# Fitting a nanobody to a Bacteroides DUF6088 protein

The starting design was a nanobody that met its target, a DUF6088 family protein from Bacteroides, with all three CDR loops. The structures and the effects on binding described here were all computed, and none was measured at the bench.

Target sequence, possibly a single domain of the protein: MGANSSYKAMYDIVEHAKEGTIFIPDDFTTCGTPDAVRSGLSRLCRNGKLCRFAKGIYYIPTYDKWDGTQREPSLDAIALKIAQRDNARVIPTGAYALNKLGLSTQSGGKE

Starting nanobody: QVQLVESGGGLVQPGRSLRLSCAASGYPISTRSMAWYRQAPGKQRELVASIDSDGNTYYADSVKGRFTISRDNGKNTVYLQMNSLKPEDTAVYYCNVRLRDYWGQGTQVTVSS

Backbone model:
């Protein structure tokens, strides 16, 4: 799969995504290799299709309905995005899942 | 290729209404904020109204209560309903996709006796 095919797939995802959407490389794993995705995100930013919040965190800006100015995503929205990625990666840790459900049978307080 | 085509302008008497349309092609507007600007002769272009992808709206004070922005995502089109028109509303009206620098050629609105 060529670099132009990866970029076009990523471009299509971004242009159909709602304003305010936060992107991380994990959202583009179906578009190409990790290197192709990193290059594609950089290219989307250079071409003005995305804004970069921080390393590995990109977004489509919104506009404030009261003053009309361009806005970044909130820190809460970014934190939620990261938590969702981490849940997809690390759900196999049973202690984490049990604590979230309030079902831990182990002694608390060691951590 | 992205195109925005404004229409619906014309010459009308004060107190009358007009409805402007902005048909977009080559770009899906459903996920973006859309805006109407206007520019009167000798003046800078000014934001008149905008509508975000959730339907929240913003209006300049000079048009609030008289103008209504709306969108029809199925037709990929944005509208500006302009009621109670005044001579001060005379301008070329432009449609714009706010995240992108895409503009139409504009449609003339003239409010005169």
């Amino acid at each position: 799969m060529g670099a132009n095919s990866s970029y076009k797939a990523m471009y299509d995802i971004v242009e159909h995504a709602k304003e305010g959407t936060i992107f991380i490389p994990d959202d583009f794993t179906t578009c190409g290799t990790p290197d192709a995705v990193r290059s594609g995100l950089s290219r989307l930013c250079r071409n003005g299709k995305l804004c970069r919040f921080a390393k590995g965190i990109y977004y489509i800006p919104t506009y404030d309905k009261w003053d009309g100015t361009q806005r970044e995503p909130s820190l809460d929205a970014i934190a939620l995005k990261i938590a969702q990625r981490d849940n997809a990666r690390v759900i196999p840790t049973g202690a984490y899942a049990l604590n979230k459900l309030g079902l831990s049978t182990q002694s608390g307080g060691k951590e | 290729q992205v195109q925005l085509v404004e229409s619906g302008g014309g010459l009308v008497q004060p107190g009358r209404s007009l409805r402007l349309s902005c048909a977009a092609s080559g770009y899906p507007i459903s996920t973006r904020s859309m805006a109407w600007y206007r520019q009167a002769p000798g003046k800078q272009r000014e934001l008149v109204a905008s509508i975000d992808s959730d339907g929240n709206t913003y209006y300049a004070d000079s048009v609030k209560g008289r103008f209504t922005i709306s969108r029809d995502n199925g037709k990929n089109t944005v509208y500006l309903q302009m009621n109670s028109l005044k001579p001060e509303d005379t301008a070329v009206y432009y449609c714009n996709v706010r995240l992108r620098d895409y503009w139409g050629q504009g449609t003339q609105v003239t409010v005169s006796s």

Residues are numbered sequentially along each chain, without an antibody numbering scheme. CDR1 lay along the target's stretch from Val14 to Glu19. CDR2 touched target Lys18 and Glu19 and also reached target Lys65 and Trp66. CDR3 sat against target Glu15, Lys49, Pro61, Tyr63 and Gly68. A script chose the swaps, making each mutant from the best design so far, the current lead.

## 1. Tyr27Phe and Leu99Phe

In the binder's CDR1, Tyr27 hydrogen-bonded to target Glu15, while Leu99 in CDR3 rested on target Pro61. With phenylalanine at both positions, predicted binding was stronger, and this mutant became the current lead.

Phe27 only grazed the target. Phe99, however, spread across target Gly48, Lys49, Leu50, Cys51, Pro61 and Tyr63, and its backbone hydrogen-bonded to that tyrosine. A broad, nonpolar ring plausibly suited this patch, though neither swap was tested alone.

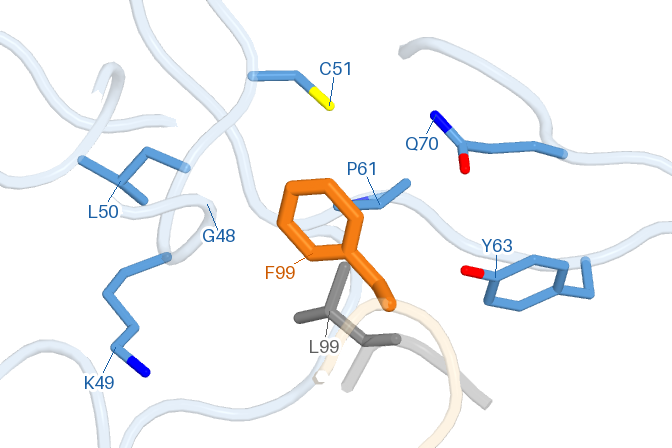
Leu99Phe near target Lys49, Cys51, Pro61 and Tyr63, with the old side chain gray, the new one orange and target residues blue. The close-ups each come from a single predicted structure, whose polar contacts are dashed; a bond that most other predictions lack is treated as absent in the text.

## 2. Tyr58Phe, Arg98His and Arg100Glu

The binder's Tyr58, in CDR2, lay against target Trp66, Asp67 and Gly68. In CDR3, Arg98 touched target Tyr63 and hydrogen-bonded to the Gly68 backbone, and Arg100 formed a salt bridge with target Glu15. The mutant scored far below the current lead.

No reliable pose emerged. Glu100 would turn an attraction to target Glu15 into a repulsion, and histidine may lack the reach of Arg98.

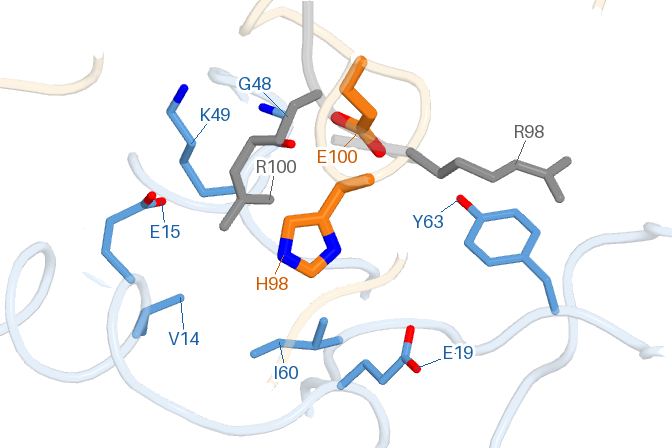
Arg100Glu and Arg98His, overlaid on the current lead's pose near target Glu15, Lys49 and Tyr63.

## 3. Gly26Asp and Asp52Lys

Gly26 in CDR1 brushed target His16, and Asp52 in CDR2 sat near the like charge of target Glu19. Predicted binding was greatly reduced.

The binder could not be placed with confidence. Lysine beside a glutamate sounds attractive, but its long chain may have crowded the other binder residues holding Glu19. Losing glycine's flexibility could also have strained CDR1.

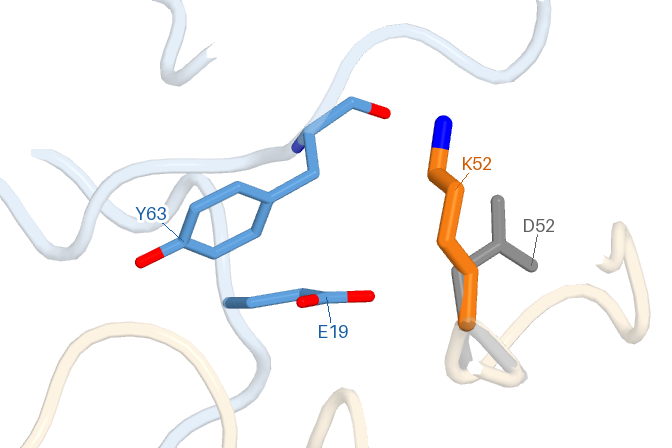
Asp52Lys, superimposed on the current lead's pose beside target Glu19 and Tyr63.

## 4. Arg32Lys, Asn56Gly and Phe99Leu

Arg32 in CDR1 hydrogen-bonded to the backbone of target Val14 and Ala17 and leaned on target Ile60. The binder's Asn56 touched target Lys65, and Phe99 covered the patch around target Pro61. The calculation strongly disfavored this combination.

It gave no dependable pose. Lysine keeps arginine's charge but lacks the flat guanidinium group that can bridge backbone carbonyls, a possible cost on top of losing the ring at 99.

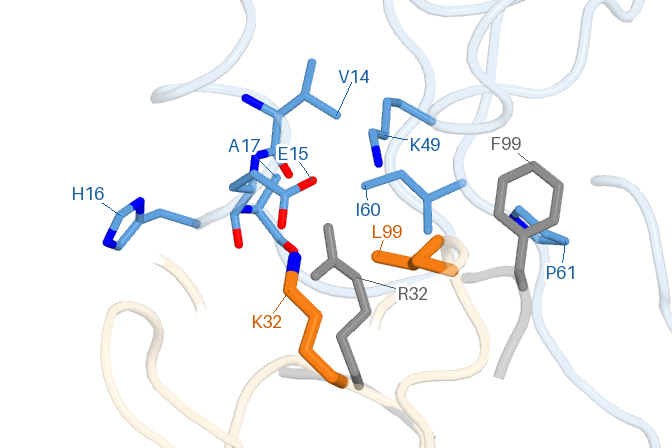
Phe99Leu and Arg32Lys, laid over the current lead's pose near target Val14, Ala17, Ile60 and Pro61.

## 5. Phe27Tyr and Tyr58Trp

The binder's Phe27 skimmed target Glu15 and His16, while Tyr58 lay along the target's Trp66 to Gly68 turn. Predicted binding improved greatly, and both swaps entered the current lead.

Trp58 kept the packing and added a hydrogen bond to the backbone of target Trp66. The restored Tyr27 only grazed target Glu15, and Phe99 slipped off target Gly48. Tryptophan's larger ring and NH donor offer the likelier explanation, although the pair was not separated.

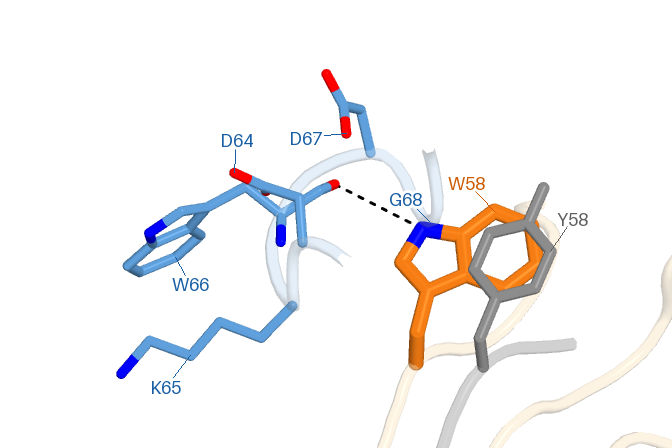
Tyr58Trp alongside target Lys65, Trp66, Asp67 and Gly68.

## 6. Phe99Leu and Arg100Tyr

In CDR3, Phe99 spanned target Lys49, Leu50, Cys51, Pro61 and Tyr63. Arg100 paired with target Glu15 and hydrogen-bonded to the backbone of target Lys49, despite that lysine's positive charge. Predicted binding came out much weaker.

Leu99 packed only on target Pro61. Tyr100 settled against target Gly48 and Lys49, and binder Tyr102 gained a hydrogen bond to that lysine. These additions apparently could not replace the lost packing and salt bridge.

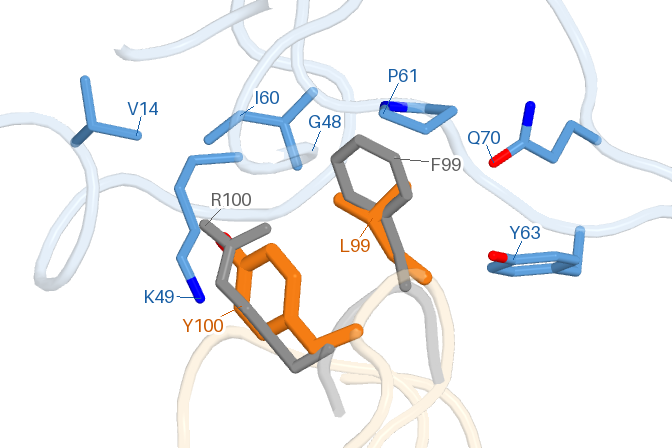
Phe99Leu and Arg100Tyr near target Gly48, Lys49, Pro61 and Tyr63.

## 7. Pro28Thr, Trp58Tyr and Phe99Leu

Pro28 in CDR1 lightly touched target His16, while the binder's Trp58 and Phe99 covered the target's Trp66 turn and Pro61 patch. This set was computed to be highly unfavorable.

Thr28 made no lasting contact. Tyr58 still packed on the turn but lacked the backbone hydrogen bond, and Leu99 kept only target Pro61. Those two losses probably mattered most.

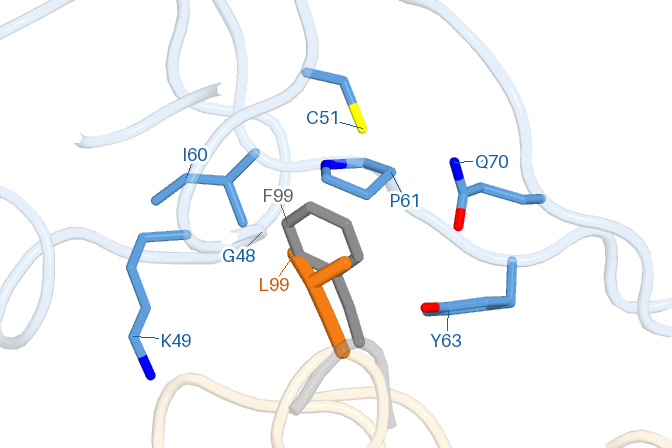
Phe99Leu among target Lys49, Cys51, Pro61 and Tyr63.

## 8. Tyr27Arg, Asp54Asn and Phe99Glu

The binder's Tyr27 grazed target Glu15, Asp54 in CDR2 formed a salt bridge with target Lys18, and Phe99 sat over target Leu50 and Pro61. The result fell far below the current lead in the calculation.

The pose was too uncertain to read. Glu99 would put a charge on a largely nonpolar surface, a likely penalty, and Asn54 would give up an ion pair.

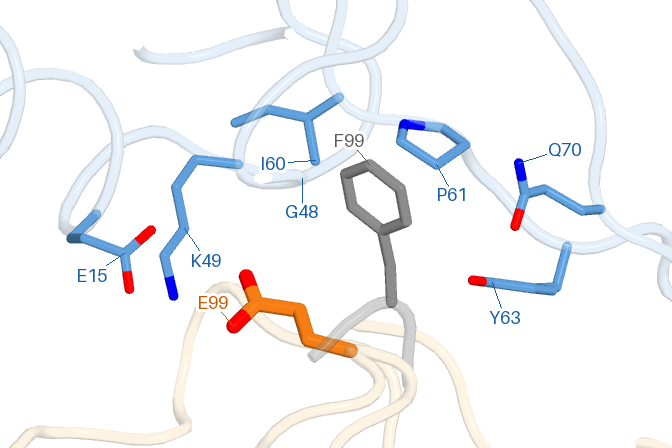
Phe99Glu, overlaid on the current lead's pose near target Lys49, Ile60, Pro61 and Tyr63.

## 9. Trp58Phe and Phe99Gly

The binder's Trp58 hydrogen-bonded to the backbone of target Trp66, and Phe99 packed around target Pro61. Predicted binding was reduced.

Phe58 retained packing without the hydrogen bond, while Gly99 kept only its backbone bond to target Tyr63. Both losses fit the decline, but the contacts do not explain why it was milder than in the previous mutants that returned to Leu99.

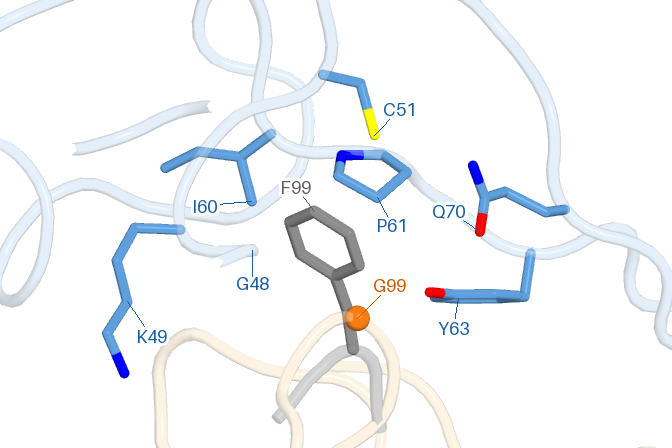
Phe99Gly beside target Lys49, Cys51, Pro61 and Tyr63.

## 10. Ser53Arg and Arg98Thr

Ser53 in CDR2 held target Glu19 through both backbone and side chain, and Arg98 stretched along target Tyr63 to Gly68. This pair was heavily disfavored by the calculation.

No convincing complex was predicted. Arginine may be too bulky for serine's close approach, whatever its charge, and threonine is probably too short to reach the target backbone from position 98.

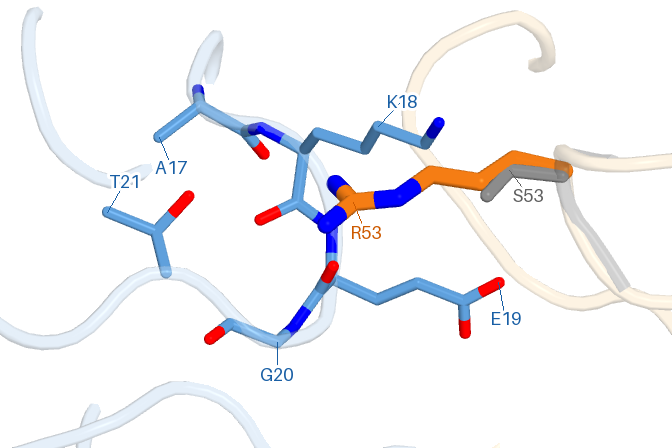
Ser53Arg, superimposed on the current lead's pose near target Lys18, Glu19 and Gly20.

## 11. Tyr27Ser and Phe99Tyr

The binder's Tyr27 had only a glancing contact with target Glu15, whereas Phe99 lay against target Leu50, Cys51 and their neighbors. Predicted binding was far weaker.

The binder's position was left unresolved. The extra hydroxyl at 99 may not fit the patch, or the ring at 27 may help shape CDR1. This mutant could not distinguish those possibilities.

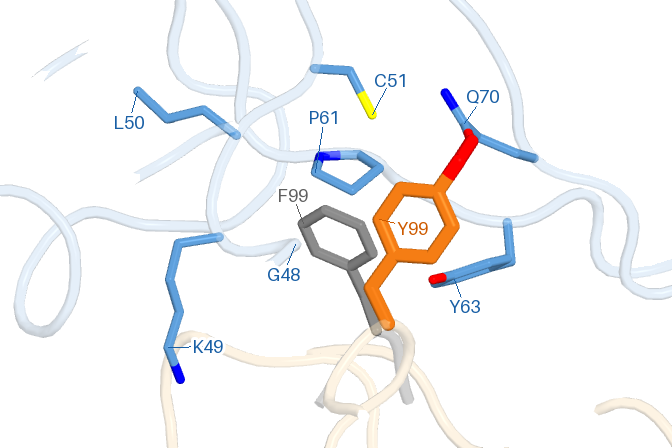
Phe99Tyr near target Leu50, Cys51, Pro61 and Tyr63.

## 12. Ser33Tyr and Asp54Gly

Ser33 in CDR1 hydrogen-bonded to target Glu19 and touched target Tyr63, and the binder's Asp54 paired with target Lys18. The swaps were computed to be very unfavorable.

There was no trustworthy pose. Tyrosine likely needs more room than serine had between those target residues, and glycine cannot form a salt bridge.

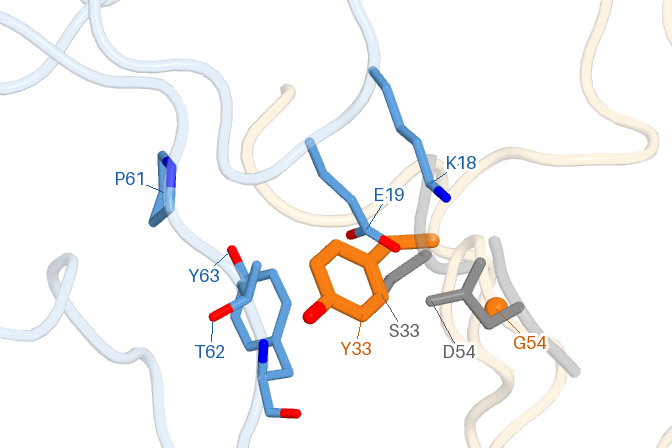
Ser33Tyr and Asp54Gly, laid over the current lead's pose near target Lys18, Glu19 and Tyr63.

## 13. Trp58Gly and Phe99Leu

The binder's Trp58 covered target Trp66 through Gly68, and Phe99 reached from target Lys49 to Tyr63. The calculation put this mutant far below the current lead.

Gly58 merely brushed target Lys65, and Leu99 held only target Pro61 and Tyr63. Binder Ser33 also lost its packing on target Tyr63, and Arg100 its hydrogen bond to the target's Lys49 backbone, suggesting that the rings had steadied nearby contacts.

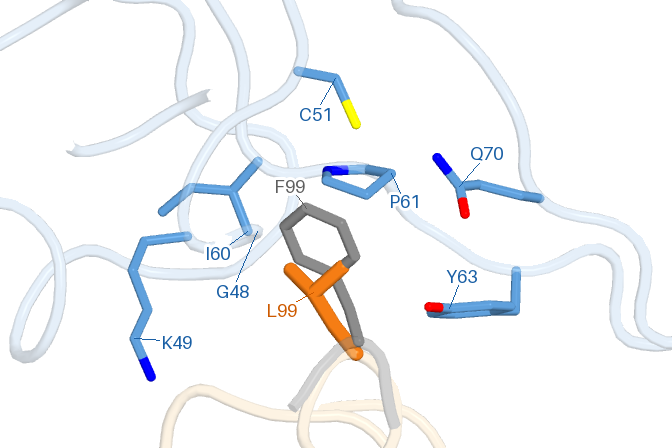
Phe99Leu with target Lys49, Ile60, Pro61 and Tyr63.

## 14. Thr31Asp and Phe99Leu

Thr31 in CDR1 rested on target Ala17 and Lys18, with a main-chain hydrogen bond to target Glu19. The binder's Phe99 occupied the patch around target Pro61. Predicted binding dropped sharply.

The prediction settled on no clear pose. Aspartate might have been repelled by target Glu19, but Leu99 had accompanied large declines before, so the effect of Asp31 remained uncertain.

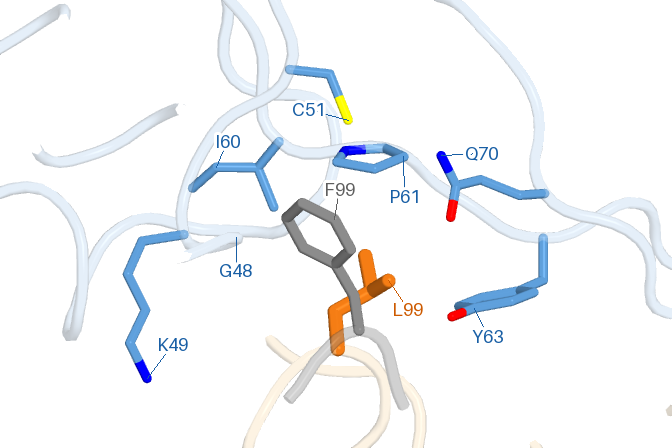
Phe99Leu next to target Gly48, Cys51, Pro61 and Tyr63.

## 15. Pro28Leu and Asp52Ala

The binder's Pro28 skimmed target His16, and Asp52 remained close to the negative charge of target Glu19. Predicted binding was essentially unchanged, so the current lead stayed.

Leu28 had no steady contact, and Ala52 grazed target Glu19. The like-charge pairing disappeared, but so did the salt bridge between binder Asp54 and target Lys18. These effects may have canceled, or both may have been small.

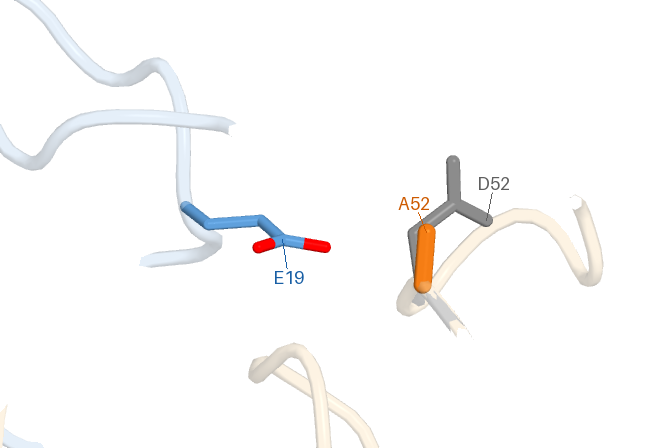
Asp52Ala beside target Glu19.

## 16. Pro28Thr, Asn56Asp and Thr57Pro

The binder's Pro28 brushed target His16. In CDR2, Asn56 no longer had a steady contact, and Thr57 just reached target Lys65. This mutant scored above the current lead and replaced it, carrying all three swaps forward.

None of the new residues touched the target consistently, so contacts do not explain the gain. Proline might stiffen CDR2, or aspartate might weakly attract target Lys65 from a distance.

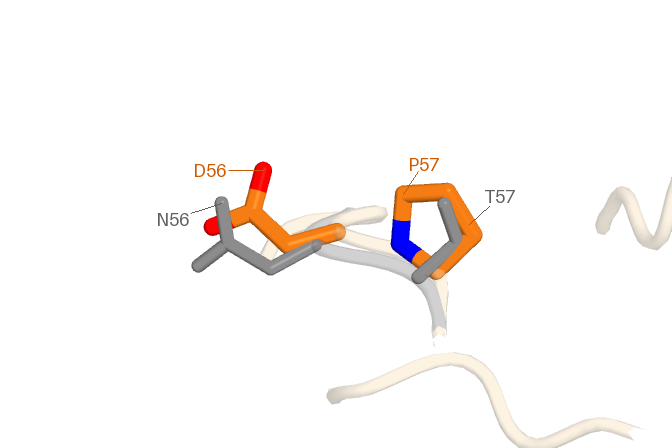
Asn56Asp and Thr57Pro, with no target residue near enough to be drawn.

## 17. Ser33Met, Ser53Gly and Arg98Tyr

The binder's Ser33 and Ser53 both hydrogen-bonded to target Glu19, while Arg98 linked target Tyr63 and Gly68. Predicted binding was severely reduced.

No pose could be assigned with confidence. Methionine and glycine would remove the hydroxyls around the target glutamate, and tyrosine probably could not reproduce arginine's flexible reach.

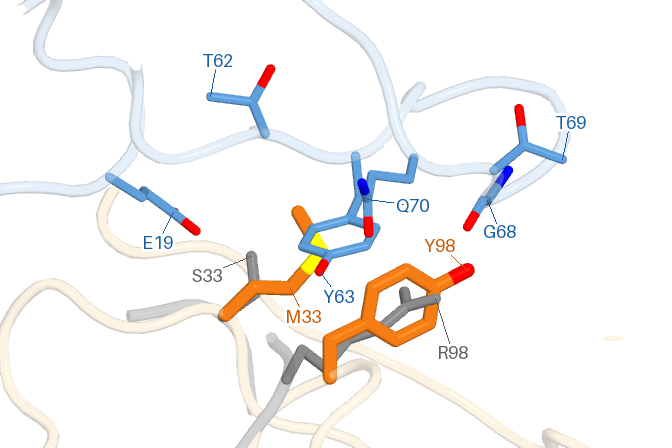
Arg98Tyr and Ser33Met, overlaid on the current lead's pose near target Glu19, Tyr63 and Gly68.

## 18. Ser53Tyr and Asp54Tyr

In CDR2, Ser53 nestled against target Glu19, and Asp54 formed its salt bridge with target Lys18. The double tyrosine was strongly disfavored by the calculation.

Again the binding geometry was uncertain. Adjacent bulky rings likely overfilled a spot that had accommodated short, polar side chains.

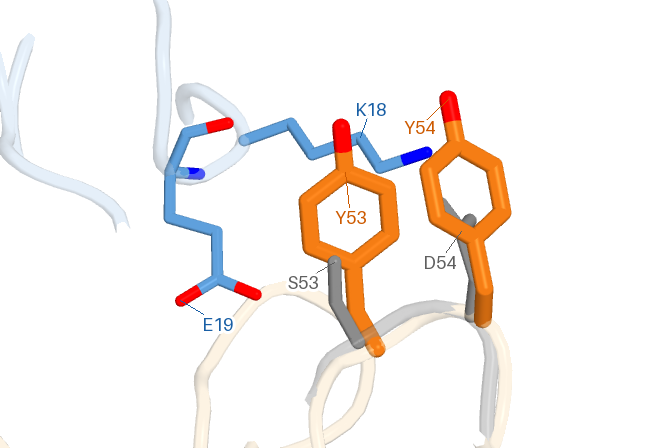
Ser53Tyr and Asp54Tyr, superimposed on the current lead's pose beside target Lys18 and Glu19.

## What this target wants from a binder

The best design was mutant 16, carrying Pro28Thr, Asn56Asp, Thr57Pro, Tyr58Trp and Leu99Phe relative to the start. Its predicted binding was far stronger than the starting design's, and its interface was modelled with confidence.

Final nanobody: QVQLVESGGGLVQPGRSLRLSCAASGYTISTRSMAWYRQAPGKQRELVASIDSDGDPWYADSVKGRFTISRDNGKNTVYLQMNSLKPEDTAVYYCNVRFRDYWGQGTQVTVSS

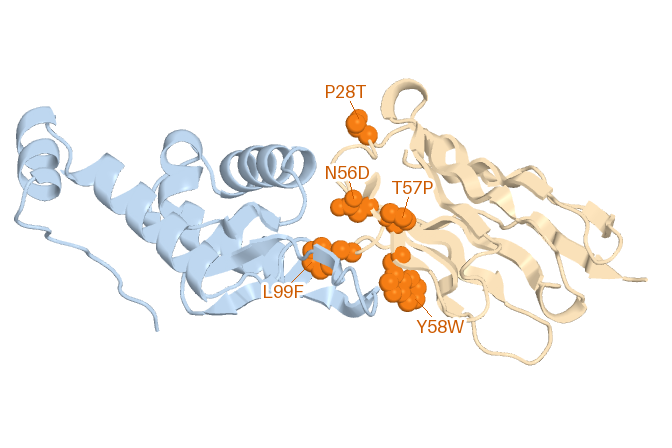
The whole final complex, with the target pale blue, the binder pale orange and side chains that differ from the start shown as orange spheres.

Since every mutant combined swaps, the preferences at single positions are inferences. The predictions favored two aromatic anchors on the binder: phenylalanine at 99, against target Lys49, Leu50, Cys51, Ile60 and Pro61, and tryptophan at 58, covering the target's Trp66 to Gly68 turn and hydrogen-bonding to its backbone.

Around target Lys18 and Glu19, they favored compact polar residues, namely the binder's Thr31, Ser33, Ser53 and Asp54, although the Asp54 salt bridge was lost once without a net cost. They also favored keeping three binder arginines: Arg32 for the backbone of target Val14 and Ala17, Arg98 for target Tyr63 and Gly68, and Arg100 for target Glu15. Binder positions 28, 56 and 57 had room for change.

The calculations argued against bulk at binder positions 33 and 53, against replacing those arginines, and against smaller side chains at 58 or 99. Even tyrosine at 99, or a seemingly complementary charge beside target Glu19, appeared only in mutants with much weaker predicted binding.